Student: The target is an HPF/RaiA family ribosome-associated protein: MNVRIEYIQMPVSESMNTKVRRKLDKLVKKFDSIVKAEVTFKQDNDPAGQGKSCAIEVHAPGARLYVRSYSDNFEKSLNESTRDLKRKLRKRKTAMQRHRGVTP

The starting binder is a nanobody: EVQLVESGGGVVQPGRSLRLSCAASGFEIDYDRMHWVRQAPGKGLEWIGNIALSGSTSYNPSLKSLVTISRDDSTNTLYLQMNSLRAEDTAIYYCAREEETKFHERMAYWGKGTLVTVSS

Predicted structure:
């Protein structure tokens, strides 16, 4: 699987890169159709201090899935986005099995 | 088509609790991040909180102790529990669906709102 990790207006963190790759490796074991993942860390302006975001875009045959989470901690946002992404992947897999051969 | 319909508003006495509902149709309530927002008379929009796809919640720090957001996936319904209501909680309460794209912020679909009036 091809993984790209981007840091917007912030320095690269190798410890975070390691955490991202570990989480995506577990995800691929459950959803082996994933071809590419793009992970983006960004610090947005937020008066309440909840501007540390992690977005994940996943590419699979016939699908592109996107999630984004905000919190006061980048690792927390990564964890939340991973959970949200897994939920989208599970729902898509179930929907495809239920509607197989009915519509494109 | 996507629709969001809020209900449960009305006139309540100070100190009481109230639960608002937001019925969703045209999409699954847990596929996108959902928000509650309110607008008091003559004021701007105030964000209350949200619920992530996985069910995790986040709140406006000034309201965190007074509100709870929950979701029932089987009935496709979002809830807002409000406690210890005060006159300043008088507002129109909206539910909103966060748009899934990397463009703009963000709430592409709104309900028409439900009015809560806190009055003795």
């Amino acid at each position: 699987m091809n993984v790209r990790i981007e840091y917007i207006q912030m320095p690269v963190s190798e410890s975070m890169n390691t955490k991202v790759r570990r989480k995506l490796d577990k995800l691929v074991k459950k959803f082996d159709s994933i071809v590419k993942a793009e992970v983006t860390f960004k610090q947005d302006n937020d008066p309440a201090g909840q501007g540390k975001s992690c977005a994940i875009e996943v590419h699979a045959p016939g699908a592109r899935l996107y999630v984004r989470s905000y919190s006061d901690n980048f690792e927390k946002s990564l964890n939340e986005s991973t959970r949200d992404l897994k939920r989208k992947l599970r729902k898509r897999k179930t929907a495809m099995q239920r509607h197989r051969g009915v519509t494109p | 088509e996507v629709q969001l319909v809020e209900s449960g508003g009305g006139v309540v006495q100070p100190g009481r609790s109230l639960r608002l509902s937001c019925a969703a149709s045209g999409f699954e309530i847990d596929y996108d991040r959902m928000h509650w927002v309110r607008q008091a008379p003559g004021k701007g929009l105030e964000w209350i909180g949200n619920i992530a796809l996985s069910g995790s919640t986040s709140y406006n720090p000034s309201l965190k102790s007074l509100v709870t957001i929950s979701r029932d996936d089987s009935t496709n319904t979002l809830y807002l529990q409000m406690n210890s209501l005060r006159a300043e909680d008088t507002a129109i309460y909206y539910c909103a669906r966060e748009e899934e794209t990397k463009f703009h912020e963000r709430m592409a679909y709104w309900g028409k709102g439900t009015l809560v009036t806190v009055s003795s």

How does it sit on the target?

Tutor: All structures and outcomes here come from computer prediction rather than measurement. Numbering runs sequentially along each chain, without an antibody scheme.

The nanobody covers a charged helical face and the strands beside it. In CDR1, E28, D30 and Y31 meet the target's basic cluster of R87, K88 and K91, while R33 reaches target R68, S69 and D84. In CDR2, A52, L53 and S54 lie along the helix from target E80 to K88. Framework residues R71 and D73 sit near target R87, and K102 in CDR3 pairs with target E57.

Student: Binder L53 rests against target D84 and K88, with a backbone hydrogen bond to R87. Does L to Y at position 53 compromise predicted binding relative to the start?

Tutor: Yes, severely. The mutant has no reliable modelled placement. Perhaps a space that suits leucine cannot take a larger, rigid ring. The start remains the incumbent, our best design so far.

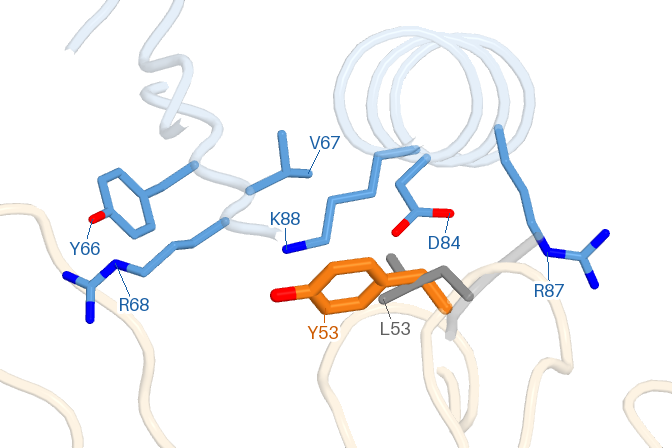
L to Y at position 53, with the old side chain gray, the new one orange, and target residues including D84, R87 and K88 blue. These views use one predicted model apiece and draw its polar contacts as dashes; a bond that most other predictions lack is treated as absent in the text.

Student: Binder S54 hydrogen-bonds to target D84 through both backbone and side chain. Is predicted binding gained or reduced with S to D at position 54?

Tutor: Greatly reduced, and no convincing complex emerges. Aspartate replaces a hydrogen-bond donor with a negative charge, which target D84 probably repels.

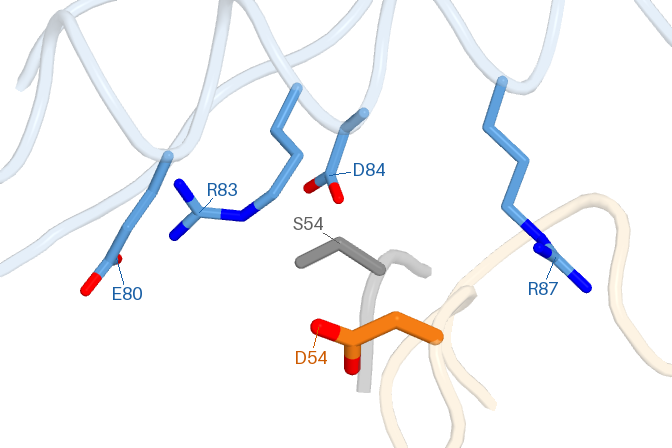
S to D at position 54, with target E80, R83, D84 and R87.

Student: In CDR3, E98 only grazes target R68. Does E to T at position 98 represent a predicted improvement?

Tutor: No, it is neither better nor worse. Threonine makes no consistent target contact, suggesting that the glutamate contributes little. The swap is not kept.

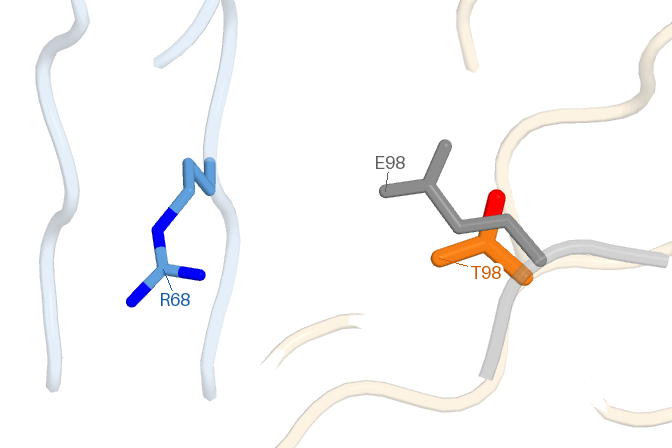
E to T at position 98, with target R68.

Student: Binder A52 lies against target E80. Does A to E at position 52 undermine the incumbent's modelled binding?

Tutor: Yes, it undermines it, and the binder's placement becomes uncertain. A carboxylate is probably unwelcome beside the target's acidic E80 and D84.

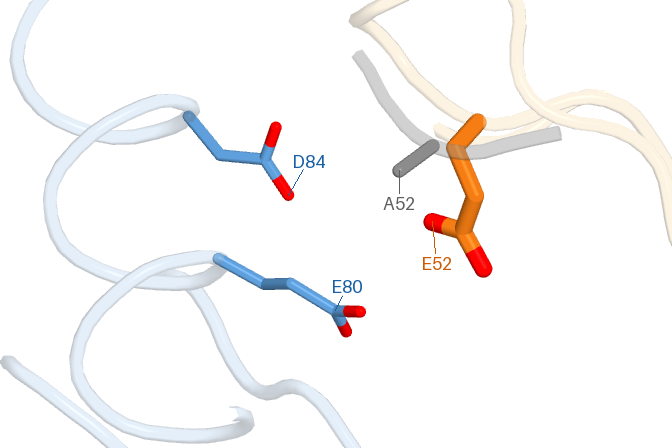
A to E at position 52, with target E80 and D84.

Student: Binder E28 forms a salt bridge with target K91. Is E to R at position 28 expected to compromise binding?

Tutor: Yes, badly, with no dependable pose. Reversing the charge likely turns attraction into repulsion at the basic end of the site.

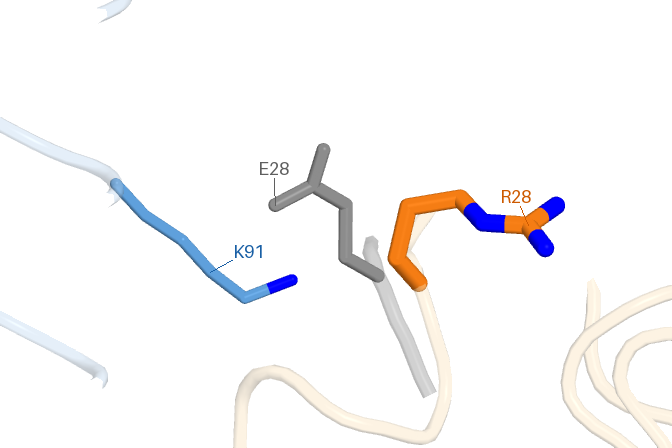
E to R at position 28, with target K91.

Student: Binder K102 has that salt bridge to target E57. Is computed binding gained or reduced with K to R at position 102?

Tutor: Neither; it is about unchanged, so lysine stays. Arginine gives up the bridge and only brushes target R68, which suggests the pairing is dispensable in this design.

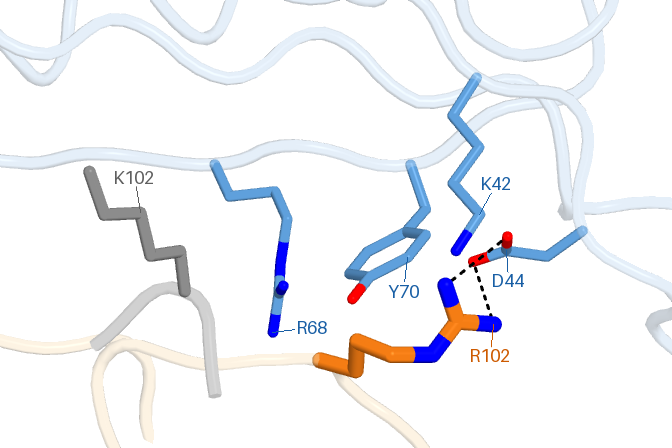
K to R at position 102, with the old binder laid onto the new pose and target K42, D44, R68 and Y70 shown.

Student: Binder R33 hydrogen-bonds to target S69 and the backbone of R68, and forms a salt bridge with D84. Is R to G at position 33 a predicted improvement?

Tutor: No, a large regression, leaving no trustworthy arrangement of the chains. Glycine has no side chain to reach the target, and its flexibility may also loosen the loop.

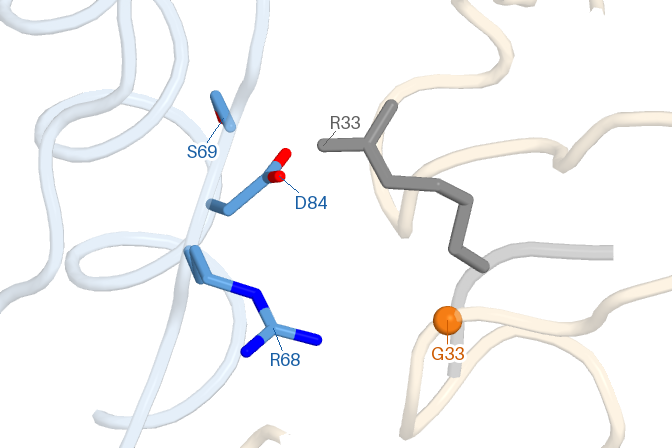
R to G at position 33, with target R68, S69 and D84.

Student: In CDR2, S56 makes only glancing contact with target E80 and R83. Does S to V at position 56 undermine predicted binding?

Tutor: Yes, it does, and the mutant cannot be placed with confidence. Such faint contacts explain little, though a small polar group may suit these charged neighbours better than a hydrophobic one.

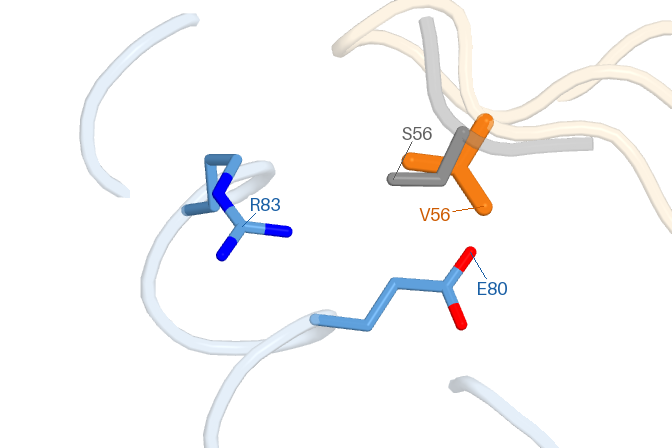
S to V at position 56, with target E80 and R83.

Student: Back to binder R33, with its links to target R68, S69 and D84. Does R to K at position 33 compromise modelled binding?

Tutor: No, it roughly matches the incumbent, which stays. Lysine keeps the hydrogen bond to the target's R68 backbone and moves the salt bridge to E80, while binder E105 comes to rest on target R68. A long, positive hydrogen-bond donor seems sufficient here.

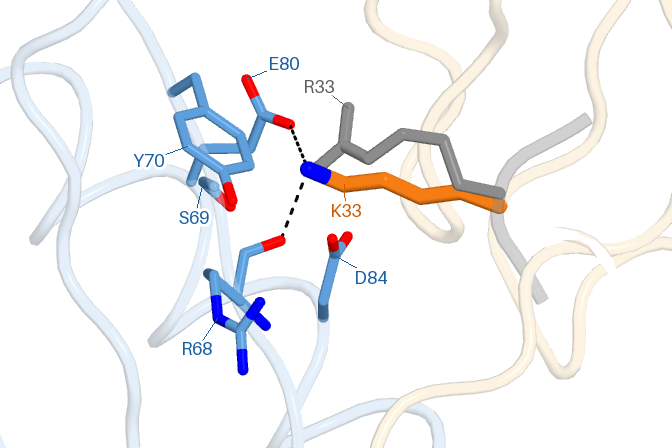
R to K at position 33, with target R68, S69, Y70, E80 and D84.

Student: Take binder S54 again, hydrogen-bonded to target D84. Is expected binding gained or reduced with S to Y at position 54?

Tutor: Sharply reduced, with no clear docking position. Tyrosine has a hydroxyl too, but carries it much farther out. Together with the aspartate result, this suggests a need for something small and uncharged.

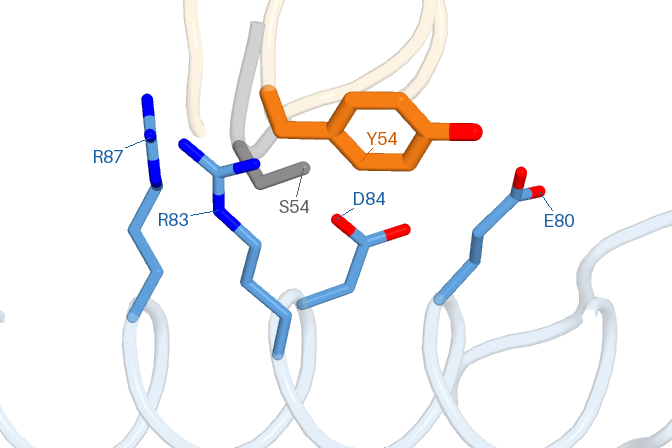
S to Y at position 54, with target E80, R83, D84 and R87.

Student: Binder L53 touches both target D84 and K88, with its backbone bonded to R87. Does L to K at position 53 improve predicted binding?

Tutor: No, it is a major step back, and the pose is unresolved. Lysine may be repelled by target R87 and K88. Since tyrosine also fares badly, leucine's size and nonpolar shape probably both matter.

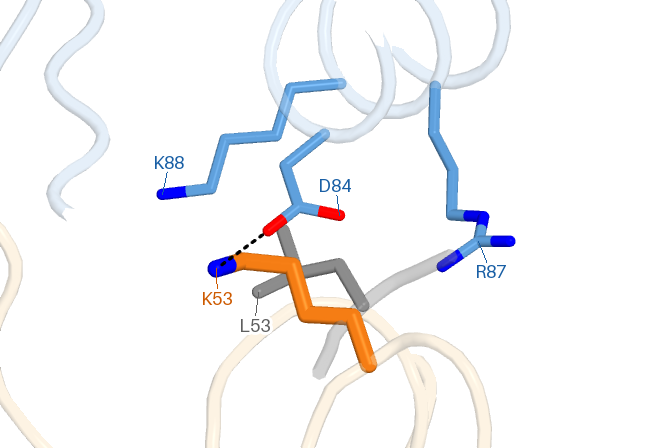
L to K at position 53, with target D84, R87 and K88.

Student: Binder A52 offers target E80 just a methyl group. Does A to Y at position 52 undermine what the incumbent is predicted to do well?

Tutor: No, it builds on it substantially, and this mutant becomes the incumbent. Tyrosine lies against target S69, E80 and D84 and hydrogen-bonds to the backbone of Y70. Binder R33 loses its links to target S69 and D84, and binder S54 loses its side-chain bond to D84. The ring apparently more than repays those losses by spanning helix and strand without glutamate's negative charge.

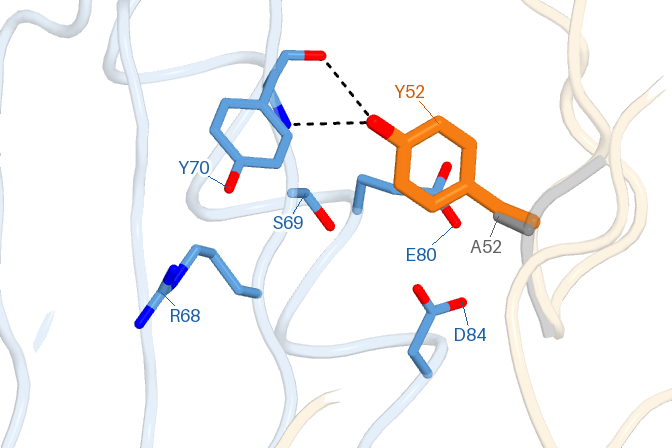
A to Y at position 52, with target R68, S69, Y70, E80 and D84.

Student: In this incumbent, E105 in CDR3 has a salt bridge to target R68 and a hydrogen bond to Y70. Does E to Q at position 105 compromise predicted binding?

Tutor: No, it's an improvement, and the incumbent now carries both Y52 and Q105. Glutamine only skims target R68 and Y70, so its contacts do not explain the gain.

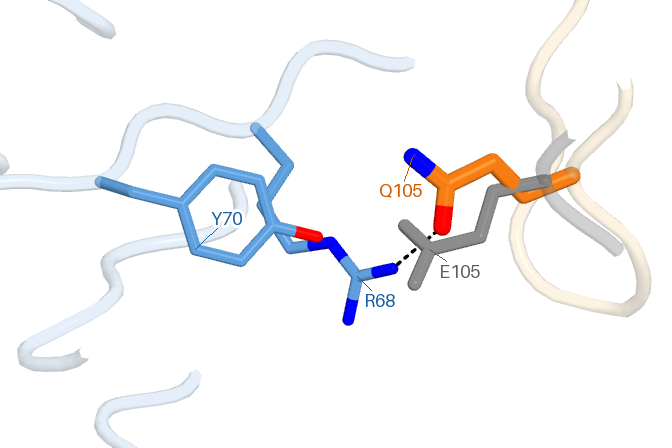
E to Q at position 105, with target R68 and Y70.

Student: In CDR1, D32 now forms a salt bridge with target K88. Is modelled binding gained or reduced with D to Y at position 32?

Tutor: Heavily reduced. Tyrosine finds no lasting contact with the target. Losing the charge pair is the likely cost, though the added bulk could contribute.

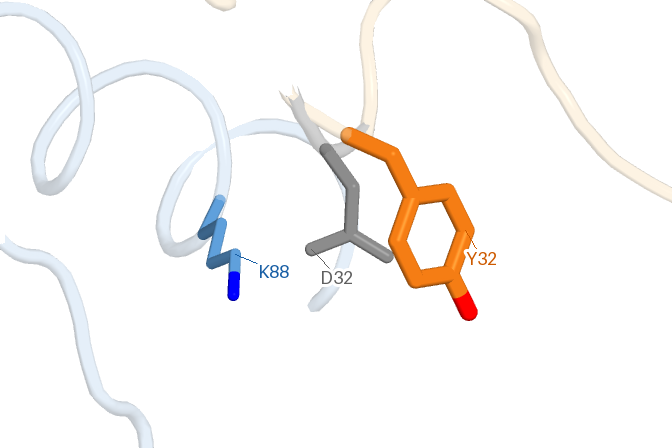
D to Y at position 32, with target K88.

Student: The incumbent's S56 hydrogen-bonds to target E80. Does S to P at position 56 represent a computed improvement?

Tutor: No, a steep regression, without a credible bound arrangement. Like valine, proline lacks the hydroxyl, and its constrained backbone may also distort CDR2.

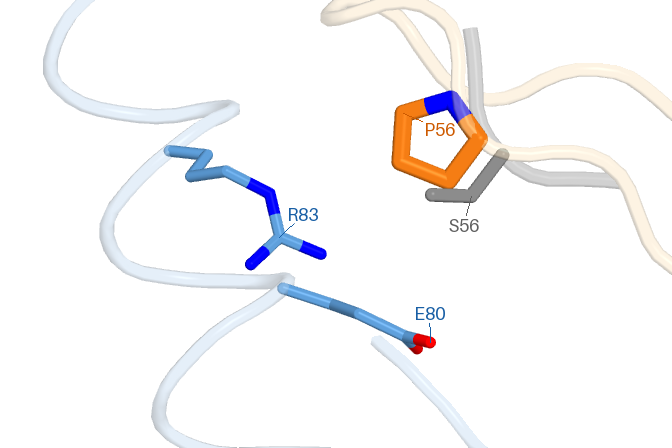
S to P at position 56, with target E80 and R83.

Student: Binder Y31 leans on target K88 and K91. Does Y to R at position 31 undermine the incumbent's predicted binding?

Tutor: Yes, seriously, and no pose is well supported. A ring can lie along the hydrocarbon stems of those lysines, whereas arginine brings a positive charge they probably repel.

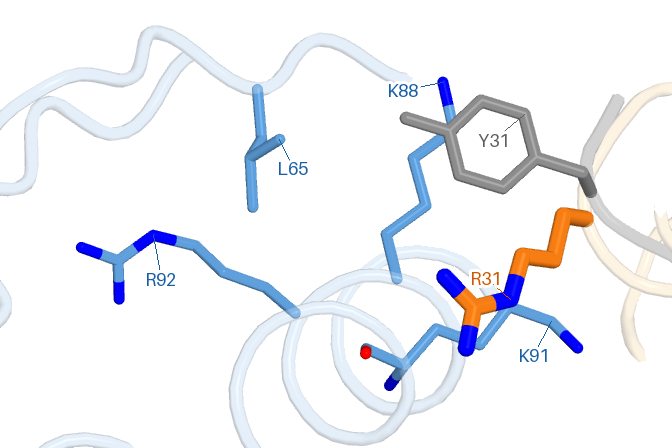
Y to R at position 31, with the mutant laid onto the earlier design's pose and target L65, K88, K91 and R92 shown.

Student: With that same ring against target K88 and K91, is Y to Q at position 31 expected to compromise binding?

Tutor: Yes, it compromises it. Glutamine still touches target K91 but leaves K88. Binder D30 and D32 lose their salt bridges to target K91 and K88, respectively, although binder L53 gains contact with target R87 and binder Q105 hydrogen-bonds to target Y70. Since a neutral replacement also loses ground, the ring itself probably helps, perhaps by positioning the neighbouring acids.

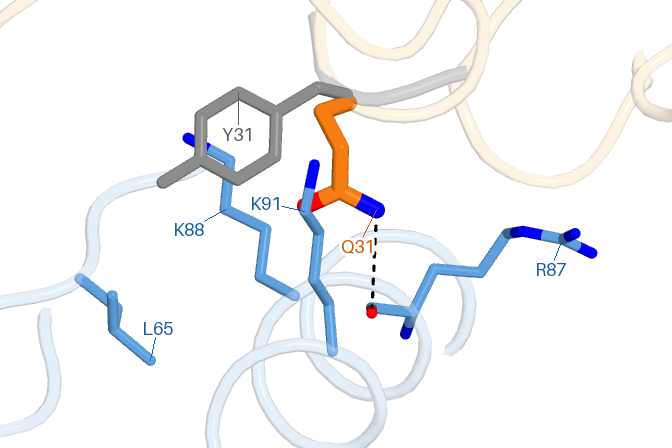
Y to Q at position 31, with target L65, R87, K88 and K91.

Student: Which design ranks best overall?

Tutor: The one combining A to Y at position 52 with E to Q at position 105. It is predicted to bind far better than the start, with a confidently modelled interface.

Its sequence is: EVQLVESGGGVVQPGRSLRLSCAASGFEIDYDRMHWVRQAPGKGLEWIGNIYLSGSTSYNPSLKSLVTISRDDSTNTLYLQMNSLRAEDTAIYYCAREEETKFHQRMAYWGKGTLVTVSS

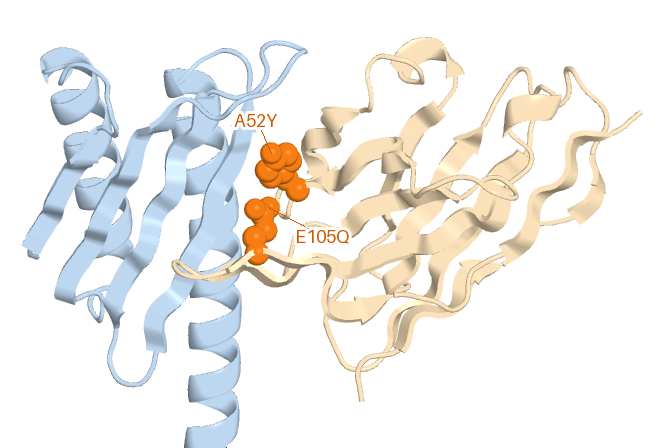
The whole final complex, with the target pale blue, the binder pale orange and the side chains that differ from the start as orange spheres.

Student: So what does this target want from a binder?

Tutor: The predictions favor acids facing the target's R87, K88 and K91. Binder E28, D30, D32 and D73 supply them, with direct support from swaps at 28 and 32. Beside them, the aromatic Y31 is preferred against the target's lysines.

Around target E80 and D84, they favor uncharged CDR2 side chains: tyrosine at 52 to reach the neighbouring strand, leucine at 53, and small, hydrogen-bonding serines at 54 and 56. At binder position 33, a long donor reaches the target's R68 backbone, with arginine and lysine about equal in the starting design.

CDR3 appears more forgiving. Its E100 pairs with target R68, and its K102 with target E38 and E57, in the final model, but the swaps at 98 and 102 make little difference to the start. Glutamine is preferred to glutamate at 105, so a modelled salt bridge is not always worth keeping.

The predictions argue against positive charge at binder positions 28, 31 and 53, negative charge at 52 and 54, and tyrosine at 32, 53 and 54. They also disfavor glutamine at 31, glycine at 33, and valine or proline at 56.